Scientist: The target is the cation efflux protein cytoplasmic domain-containing protein from Kutzneria sp. CA-103260, possibly just one domain of it: MLEALQASQGLISSEVRGVSVQIEADRVVLHFALWRLTGEVEEDISDMVFELDALRGGHTAVETVIHVGPTDDSWPGRGGRLIYLAKDPAPGW
The starting binder is a nanobody, numbered sequentially along its chain: QVQLQESGGGTVQPGGSLKLSCSAAPEAGFRIVTAGWFRQAPGQEREFVAGIRWRSGSTYYADSVKGRFTISRDNAMNAVYLQMNSVKAEDTAVYYCAANPELLSTGVIRSKIYWGQGTQVTVSS

Here is the predicted structure of the unmutated complex.
Amino acid sequence: MLEALQASQGLISSEVRGVSVQIEADRVVLHFALWRLTGEVEEDISDMVFELDALRGGHTAVETVIHVGPTDDSWPGRGGRLIYLAKDPAPGW
Amino acid sequence: QVQLQESGGGTVQPGGSLKLSCSAAPEAGFRIVTAGWFRQAPGQEREFVAGIRWRSGSTYYADSVKGRFTISRDNAMNAVYLQMNSVKAEDTAVYYCAANPELLSTGVIRSKIYWGQGTQVTVSS
């Protein structure tokens, strides 16, 4: 968990709604909720993945789950350890 | 399933040069977002060497190789290269190519780093 927080520092773009971490038996899953998937945000996410793998010394598989949508009940990452949450725009506005 | 294939490893003298290559197998639809090189010497953890953002061409390096190694890409060939110059004994390792693939934006997408099998580089007199 601490490595995921470190990897995310300074890399979260304005397109990111939320980031959470889920630790599984043999892997760490980074969950992202995005306003939209752009080329720039893809690159930022992939840099975070490389950094997290390096911080863990290649000992733990790193996977990502991308959700283009809100951080509500539909977000698979809501059950993980939340490390970033942006305030959504007011609904219907 | 995408497979990365490294080549170009071998034995090189200290101070010499060697160029590593990595390409995706000809699998339909695979596009790279970022690629990189990692290395692992016996008894050591795998460490980052160099990375490149595919779209922008921006590069970044571990401090231990800055000024000596250069990562580059060939977009048409879906290939990434590592030019190793002024090599030292401490550069002896198995070198692994890694890539993060393009994500498809249709709801929930799960992805992982793709790894090559590794190519041995040995720096010896």
């Amino acid at each position: 968990m601490l490595e995921a927080l470190q990897a995310s520092q300074g890399l979260i773009s304005s397109e990111v709604r939320g980031v959470s971490v889920q630790i599984e038996a043999d892997r760490v899953v980074l969950h992202f909720a995005l306003w939209r998937l752009t080329g720039e945000v893809e690159e930022d996410i992939s840099d975070m993945v490389f950094e997290l793998d390096a911080l863990r010394g290649g000992h733990t598989a790193v996977e990502t789950v991308i959700h283009v949508g809100p951080t509500d009940d539909s977000w698979p990452g809501r059950g993980g350890r939340l490390i970033y949450l942006a305030k959504d725009p007011a609904p219907g506005w | 399933q995408v497979q990365l294939q490294e080549s170009g490893g071998g034995t090189v003298q200290p101070g010499g040069s060697l160029k590593l290559s990595c390409s995706a197998a000809p699998e339909a639809g695979f596009r790279i977002v970022t690629a990189g090189w990692f290395r692992q010497a016996p008894g050591q953890e795998r460490e980052f060497v160099a990375g490149i953002r595919w779209r922008s061409g921006s590069t970044y390096y571990a401090d231990s190789v800055k000024g000596r190694f250069t990562i580059s890409r060939d977009n048409a060939m879906n290939a990434v290269y590592l030019q190793m110059n002024s090599v030292k004994a401490e550069d002896t390792a198995v070198y692994y190519c890694a890539a993060n693939p393009e994500l498809l934006s249709t709801g929930v997408i799960r992805s992982k780093i793709y790894w090559g099998q590794g190519t041995q580089v040995t720096v010896s007199s």
Where do they meet?

Colleague: The site includes a target helix bearing Glu42, Glu43, Ser46, Asp47, Phe50 and Asp53, and a strand running from Val62 to Val68. The binder's CDR loops and part of its framework cover the helix, while CDR3 pairs with the strand. All structures and outcomes here are computed, and real binding may differ.

Scientist: The binder's Val108, in CDR3, rests against target Pro76. With Val108 to Glu, would the complex be more or less stable?

Colleague: Less stable, by prediction. Glu108 lies against target Val65 instead, probably giving up a nonpolar contact without finding a polar partner. The starting sequence remains the working design.

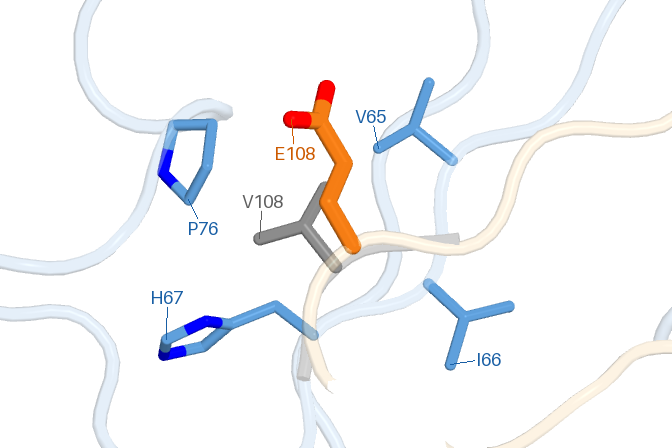
Val108 to Glu near target Val65, His67 and Pro76, with the old side chain gray, the new one orange and target residues blue. In every panel, a dashed line is a polar contact in that particular model; the text follows the consensus of the predictions, so the two can differ.

Scientist: Now take Val108 to Glu together with Ala35 to Met and Ser111 to Gly. Ala35 in CDR1 grazes target Phe50, and Ser111 in CDR3 pairs backbones with target Thr64. What does that do to affinity?

Colleague: Raises predicted affinity, and this becomes the working design. Glu108 now hydrogen-bonds to target His67 and touches Val65 and Pro76. Gly111 adds a backbone bond to Thr64, while Met35 still only grazes Phe50. Since Glu108 alone does worse, its companions seem to matter, perhaps by letting CDR3 settle differently.

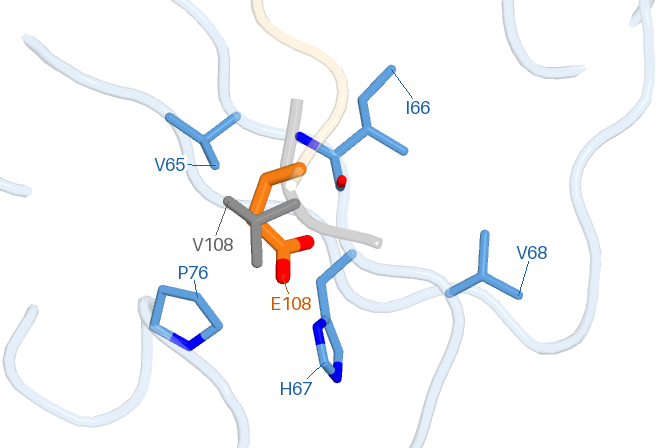
Val108 to Glu beside target Val65, His67 and Pro76.

Scientist: Arg55 in CDR2 touches target Gly39 and bonds to Glu43 through its backbone. Is the Arg55 to His variant a weaker or stronger partner?

Colleague: Apparently neither, in the prediction, so Arg55 stays. His55 keeps the backbone bond and leans on Glu43, which suggests the arginine's charge contributes little.

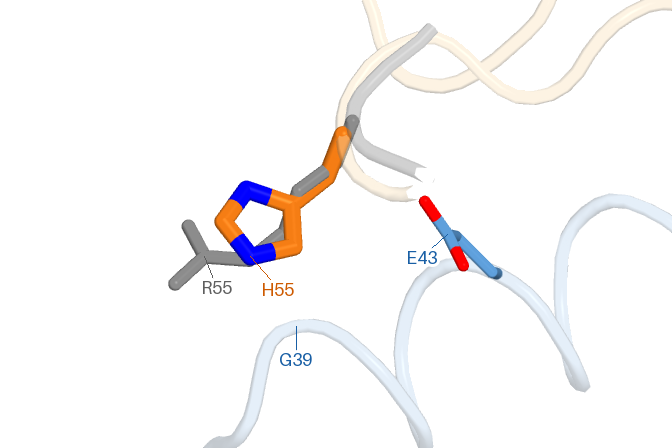
Arg55 to His near target Gly39 and Glu43.

Scientist: What about Arg55 to Ser with Arg110 to Tyr? Arg110 in CDR3 lies against target Val65. Is the complex more or less stable?

Colleague: Far less stable, as modelled, with no reliable placement of the binder. Removing both positive charges may be costly against an acidic target, but their effects can't be separated.

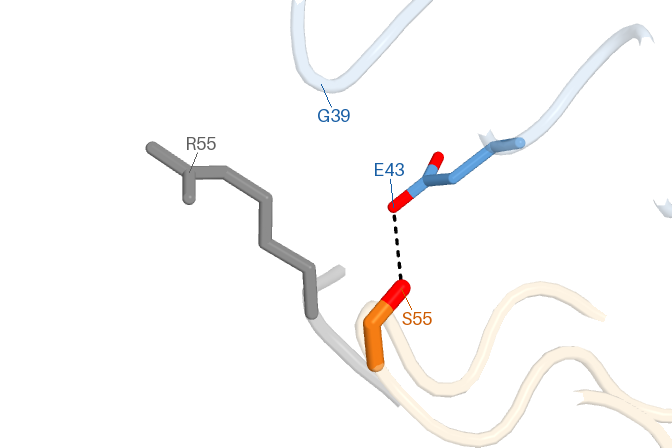
Arg55 to Ser near target Gly39 and Glu43.

Scientist: Glu108 bonds to target His67 and touches Val65 and Pro76. How does Glu108 to Gln affect affinity?

Colleague: It is expected to lower it. Gln108 keeps only the Val65 contact. The side chains are similar in size, so the carboxylate is probably what engages His67 in this loop.

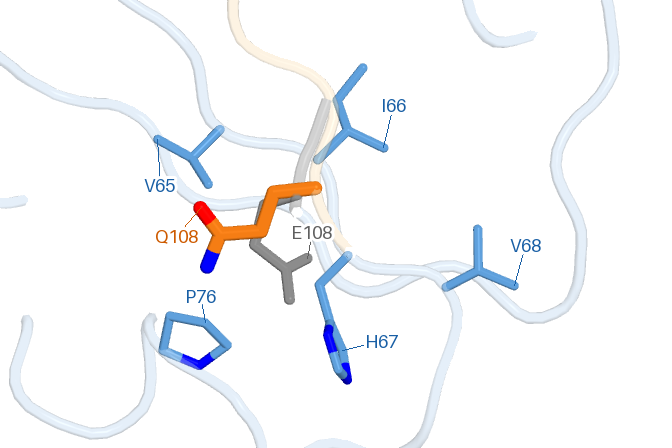
Glu108 to Gln beside target Val65, His67 and Pro76.

Scientist: Suppose Glu108 to His and Arg110 to Ile change both those neighbors of target Val65. A weaker or stronger partner?

Colleague: Much weaker, the prediction suggests, and the binder has no dependable position. Losing the carboxylate at His67 may contribute, though Ile110 could too.

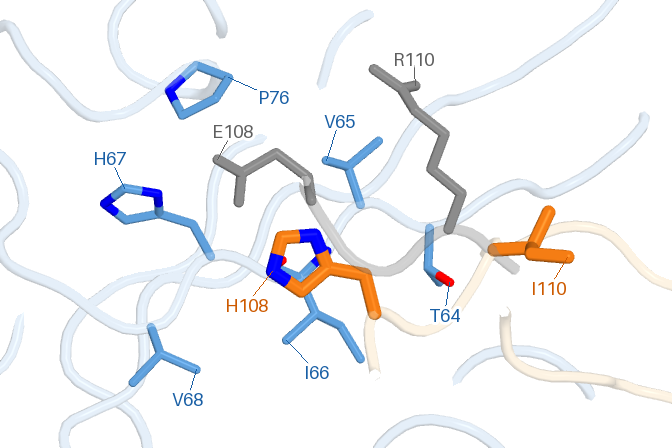
Glu108 to His and Arg110 to Ile, laid onto the earlier design's pose near target Val65 and His67.

Scientist: Arg53 in CDR2 touches target Glu43 and forms a salt bridge with Asp47. Ile113 in CDR3 covers target Val49, Phe50 and Asp53. Would Arg53 to Tyr plus Ile113 to Met make the complex more or less stable?

Colleague: Far less stable in the calculation, which leaves the docking uncertain. Tyrosine can't form that salt bridge, and flexible methionine may fit the patch less snugly. Either could be responsible.

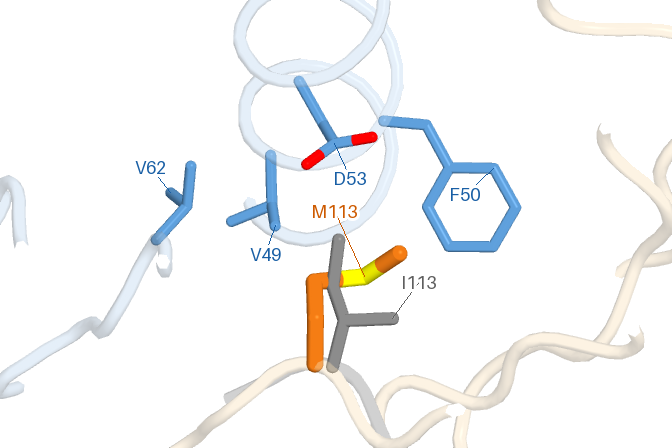
Ile113 to Met near target Val49, Phe50 and Asp53.

Scientist: In CDR1, Ala28 has no lasting target contact, while Thr34 hydrogen-bonds to target Ser46 and touches Phe50. What do Ala28 to Pro and Thr34 to Ser do to affinity?

Colleague: They raise computed affinity, and both enter the working design. Ser34 keeps the Ser46 bond but loses the Phe50 contact, and Pro28 makes no steady contact either. Proline might stiffen the loop, but the contacts don't explain the gain.

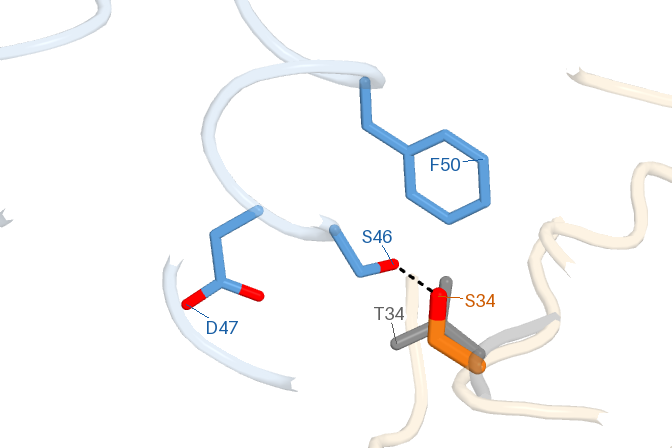
Thr34 to Ser beside target Ser46, Asp47 and Phe50.

Scientist: Consider Arg53 to Ile, Ala98 to Ser and Asn100 to Asp. Arg53 pairs with target Asp47. In CDR3, Ala98 and Asn100 touch target Phe50, and Asn100 also bonds to Ser46. Is this variant weaker or stronger?

Colleague: Far weaker, it appears, with no convincing predicted arrangement. It removes a positive charge and adds a negative one facing an acidic helix, while making Phe50's surroundings more polar. Any of those could hurt.

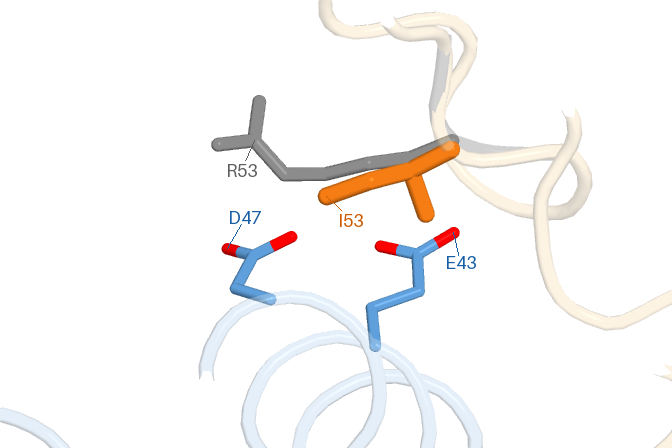
Arg53 to Ile, laid onto the earlier design's pose near target Glu43 and Asp47.

Scientist: Ser34 bonds to target Ser46, and Lys112 in CDR3 lies against target Glu63. With Ser34 to Gly and Lys112 to Arg, is the complex more or less stable?

Colleague: Much less stable, according to the prediction. Arg112 keeps the Glu63 contact, but Gly34 only brushes Ser46 and Phe50. The missing hydroxyl is the likelier cause, though it isn't isolated.

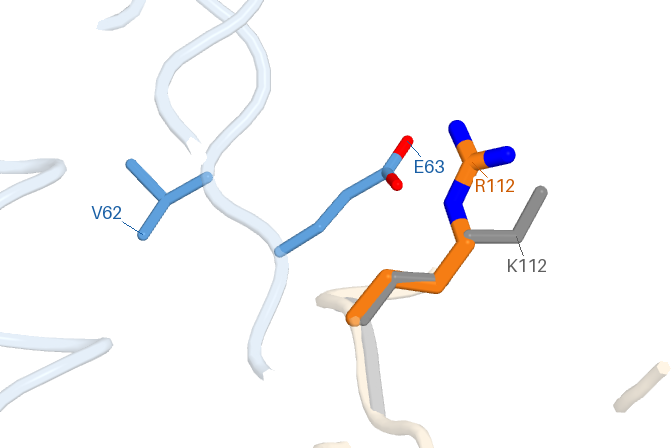
Lys112 to Arg beside target Val62 and Glu63.

Scientist: Ser56 in CDR2 bonds to target Glu43, Asn100 bonds to Ser46, and Ile109 in CDR3 touches Leu37 and pairs with Ile66. What happens to affinity with Ser56 to Thr, Asn100 to Leu and Ile109 to Tyr?

Colleague: Predicted affinity falls sharply. Thr56 and Tyr109 preserve the old contacts. Leu100 reaches target Val49 but can't make the Ser46 hydrogen bonds, and binder Glu108 slips off Val65. Lost polar anchoring or the bulk of Tyr109 may be responsible.

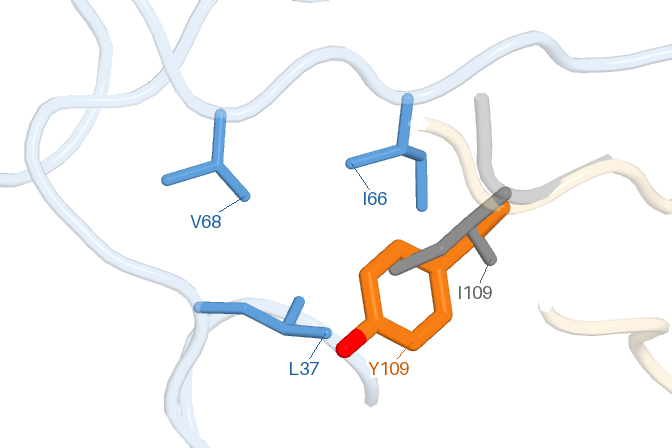
Ile109 to Tyr near target Leu37, Ile66 and Val68.

Scientist: Take Arg53 to Val, Trp54 to Lys and Ile113 to Met. Arg53 pairs with target Asp47, Trp54 in CDR2 skims Glu43, and Ile113 covers Val49 and Phe50. A weaker or stronger partner?

Colleague: Far weaker, as computed, with no trustworthy binding position. The neighboring lysine doesn't rescue it. Every variant lacking Arg53 fares badly, which points to its salt bridge, although each carries other substitutions.

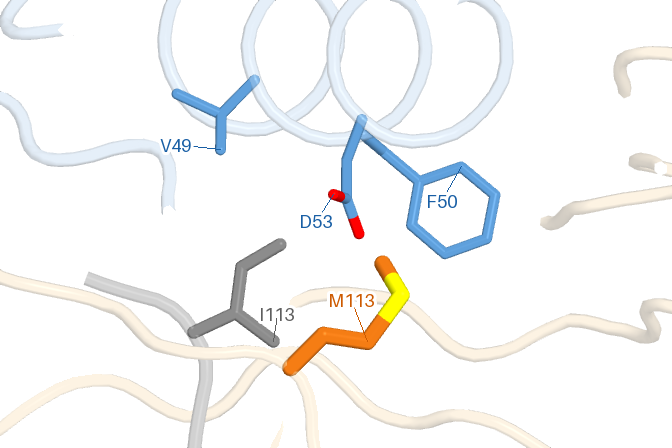
Ile113 to Met beside target Val49, Phe50 and Asp53.

Scientist: Glu102 in CDR3 sits against the like-charged target Glu42, and Glu108 bonds to His67. Would Glu102 to Pro with Glu108 to Val leave the complex more or less stable?

Colleague: The prediction is far less stable. Pro102 removes the like-charge pairing, and Val108 still touches Val65 and Pro76. But the His67 bond goes, as does binder Asn100's side-chain bond to Ser46. Those losses, or strain from proline, probably outweigh any relief.

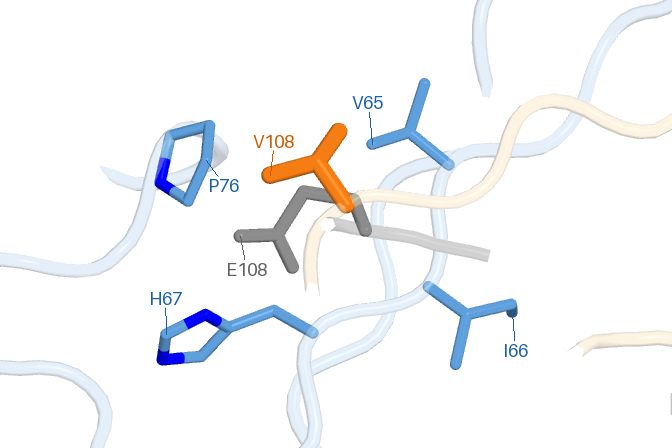
Glu108 to Val near target Val65, His67 and Pro76.

Scientist: Arg31 in CDR1 forms a salt bridge with target Glu42, Ser34 bonds to Ser46, and Gly111 pairs with Thr64. What do Arg31 to Lys, Ser34 to Thr and Gly111 to Lys do to affinity?

Colleague: They greatly lower expected affinity, and the binder's position becomes unclear. Earlier designs accommodate Thr34, so suspicion falls more on the lysines. A long side chain at 111 could crowd the strand pairing.

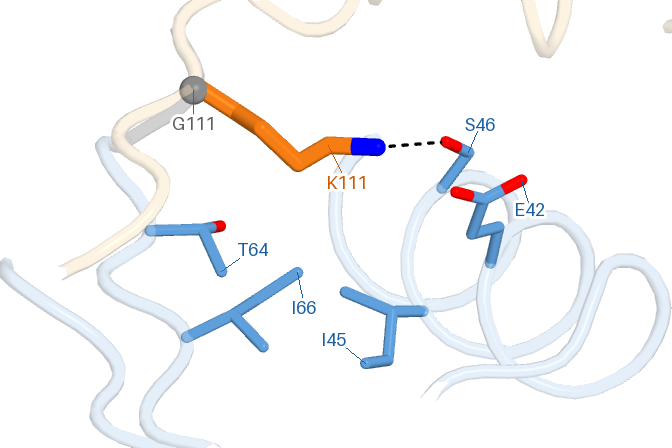
Gly111 to Lys near target Ile45, Thr64 and Ile66.

Scientist: Asn100 hydrogen-bonds to target Ser46 and touches Phe50. Is the Asn100 to Tyr variant weaker or stronger?

Colleague: Stronger, by prediction, and it becomes the working design. Tyr100 gives up the Ser46 bonds, but lies against Ser46, Val49 and Phe50 and hydrogen-bonds to Thr64. So those earlier bonds are replaceable. The ring seems to fill the space between helix and strand while supplying a polar tip, which leucine lacks.

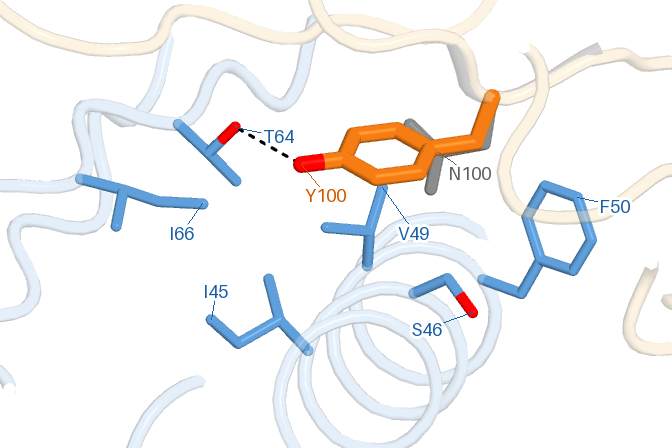
Asn100 to Tyr among target Ser46, Val49, Phe50 and Thr64.

Scientist: Ile109 touches target Leu37 and pairs with Ile66, while Arg110 now only skims Thr64 and Val65. With Ile109 to Val and Arg110 to Tyr, is the complex more or less stable?

Colleague: About equally stable, as modelled, so neither is kept. Val109 loses Leu37 but holds Ile66, and Tyr110 rests on Val65. Tyr110 is tolerated here, so its earlier poor showing may reflect Ser55 or the different background.

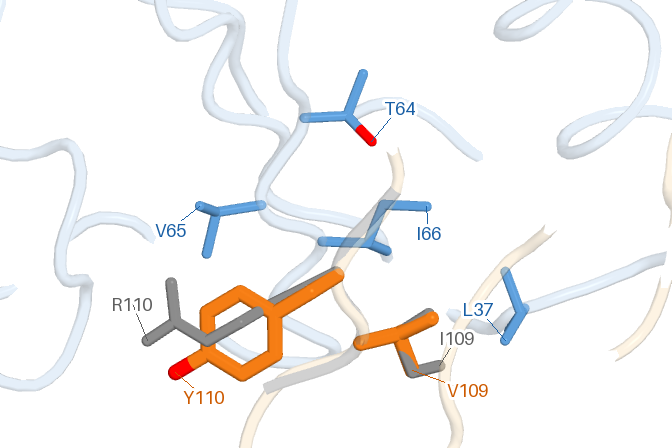
Ile109 to Val and Arg110 to Tyr near target Leu37, Val65 and Ile66.

Scientist: What does Ile109 to Val alone, beside target Leu37 and Ile66, do to affinity?

Colleague: Nothing meaningful; predicted affinity holds steady. Val109 keeps the backbone bond and side-chain contact with Ile66, so reaching Leu37 seems dispensable.

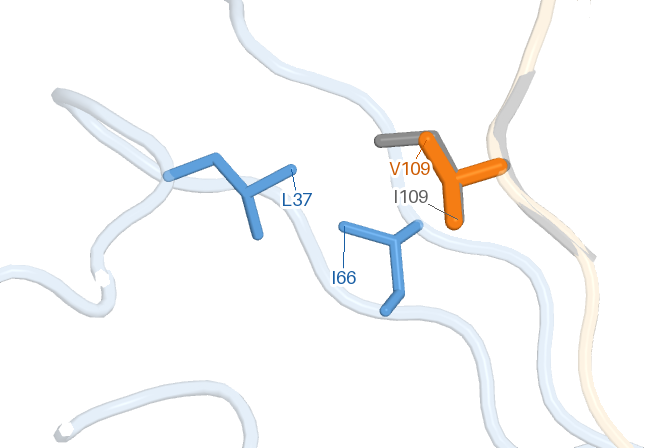
Ile109 to Val beside target Leu37 and Ile66.

Scientist: And Ile109 to Thr, putting a hydroxyl near those same residues? A weaker or stronger partner?

Colleague: Apparently neither, in the prediction, and Ile109 stays. Thr109 holds Ile66 as valine does. All these side chains branch next to the backbone, a shape that suits strands and may matter more here than hydrophobicity.

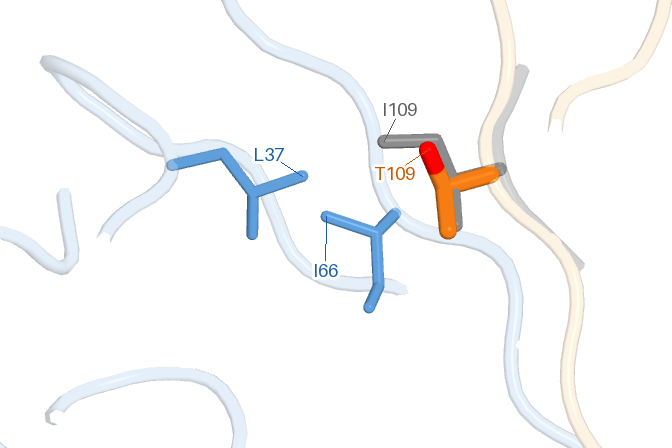
Ile109 to Thr beside target Leu37 and Ile66.

Scientist: Which design is best overall?

Colleague: The one carrying Pro28, Ser34, Met35, Tyr100, Glu108 and Gly111: QVQLQESGGGTVQPGGSLKLSCSAAPEPGFRIVSMGWFRQAPGQEREFVAGIRWRSGSTYYADSVKGRFTISRDNAMNAVYLQMNSVKAEDTAVYYCAAYPELLSTGEIRGKIYWGQGTQVTVSS
It is predicted to bind far better than the start, with a confidently modelled interface.

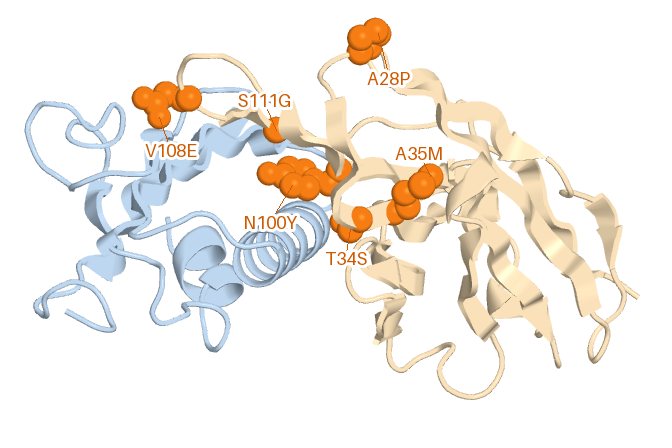
The final complex, with the target pale blue, the binder pale orange and side chains that differ from the start as orange spheres.

Scientist: So what does this target want from a binder?

Colleague: The predictions favor tyrosine at binder position 100, spanning target Phe50 and Thr64, with Phe38, Ala98 and Ile113 also covering Phe50. Along the strand, they favor a carboxylate at 108 for His67 in the Met35 and Gly111 background, a compact branched residue at 109, and a small one at 111. On the helix, the favored designs keep a hydroxyl at 34 for Ser46, and binder Arg31, Arg46 and Arg53 opposite target Glu42, Asp53 and Asp47, respectively. Positions 55 and 110 allow some variation.

The clearest thing to avoid is neutralizing Glu108 once it engages His67. Replacing Arg53, removing the hydroxyl at 34 or putting bulk at 109 or 111 also looks unfavorable, though that evidence comes only from combined substitutions.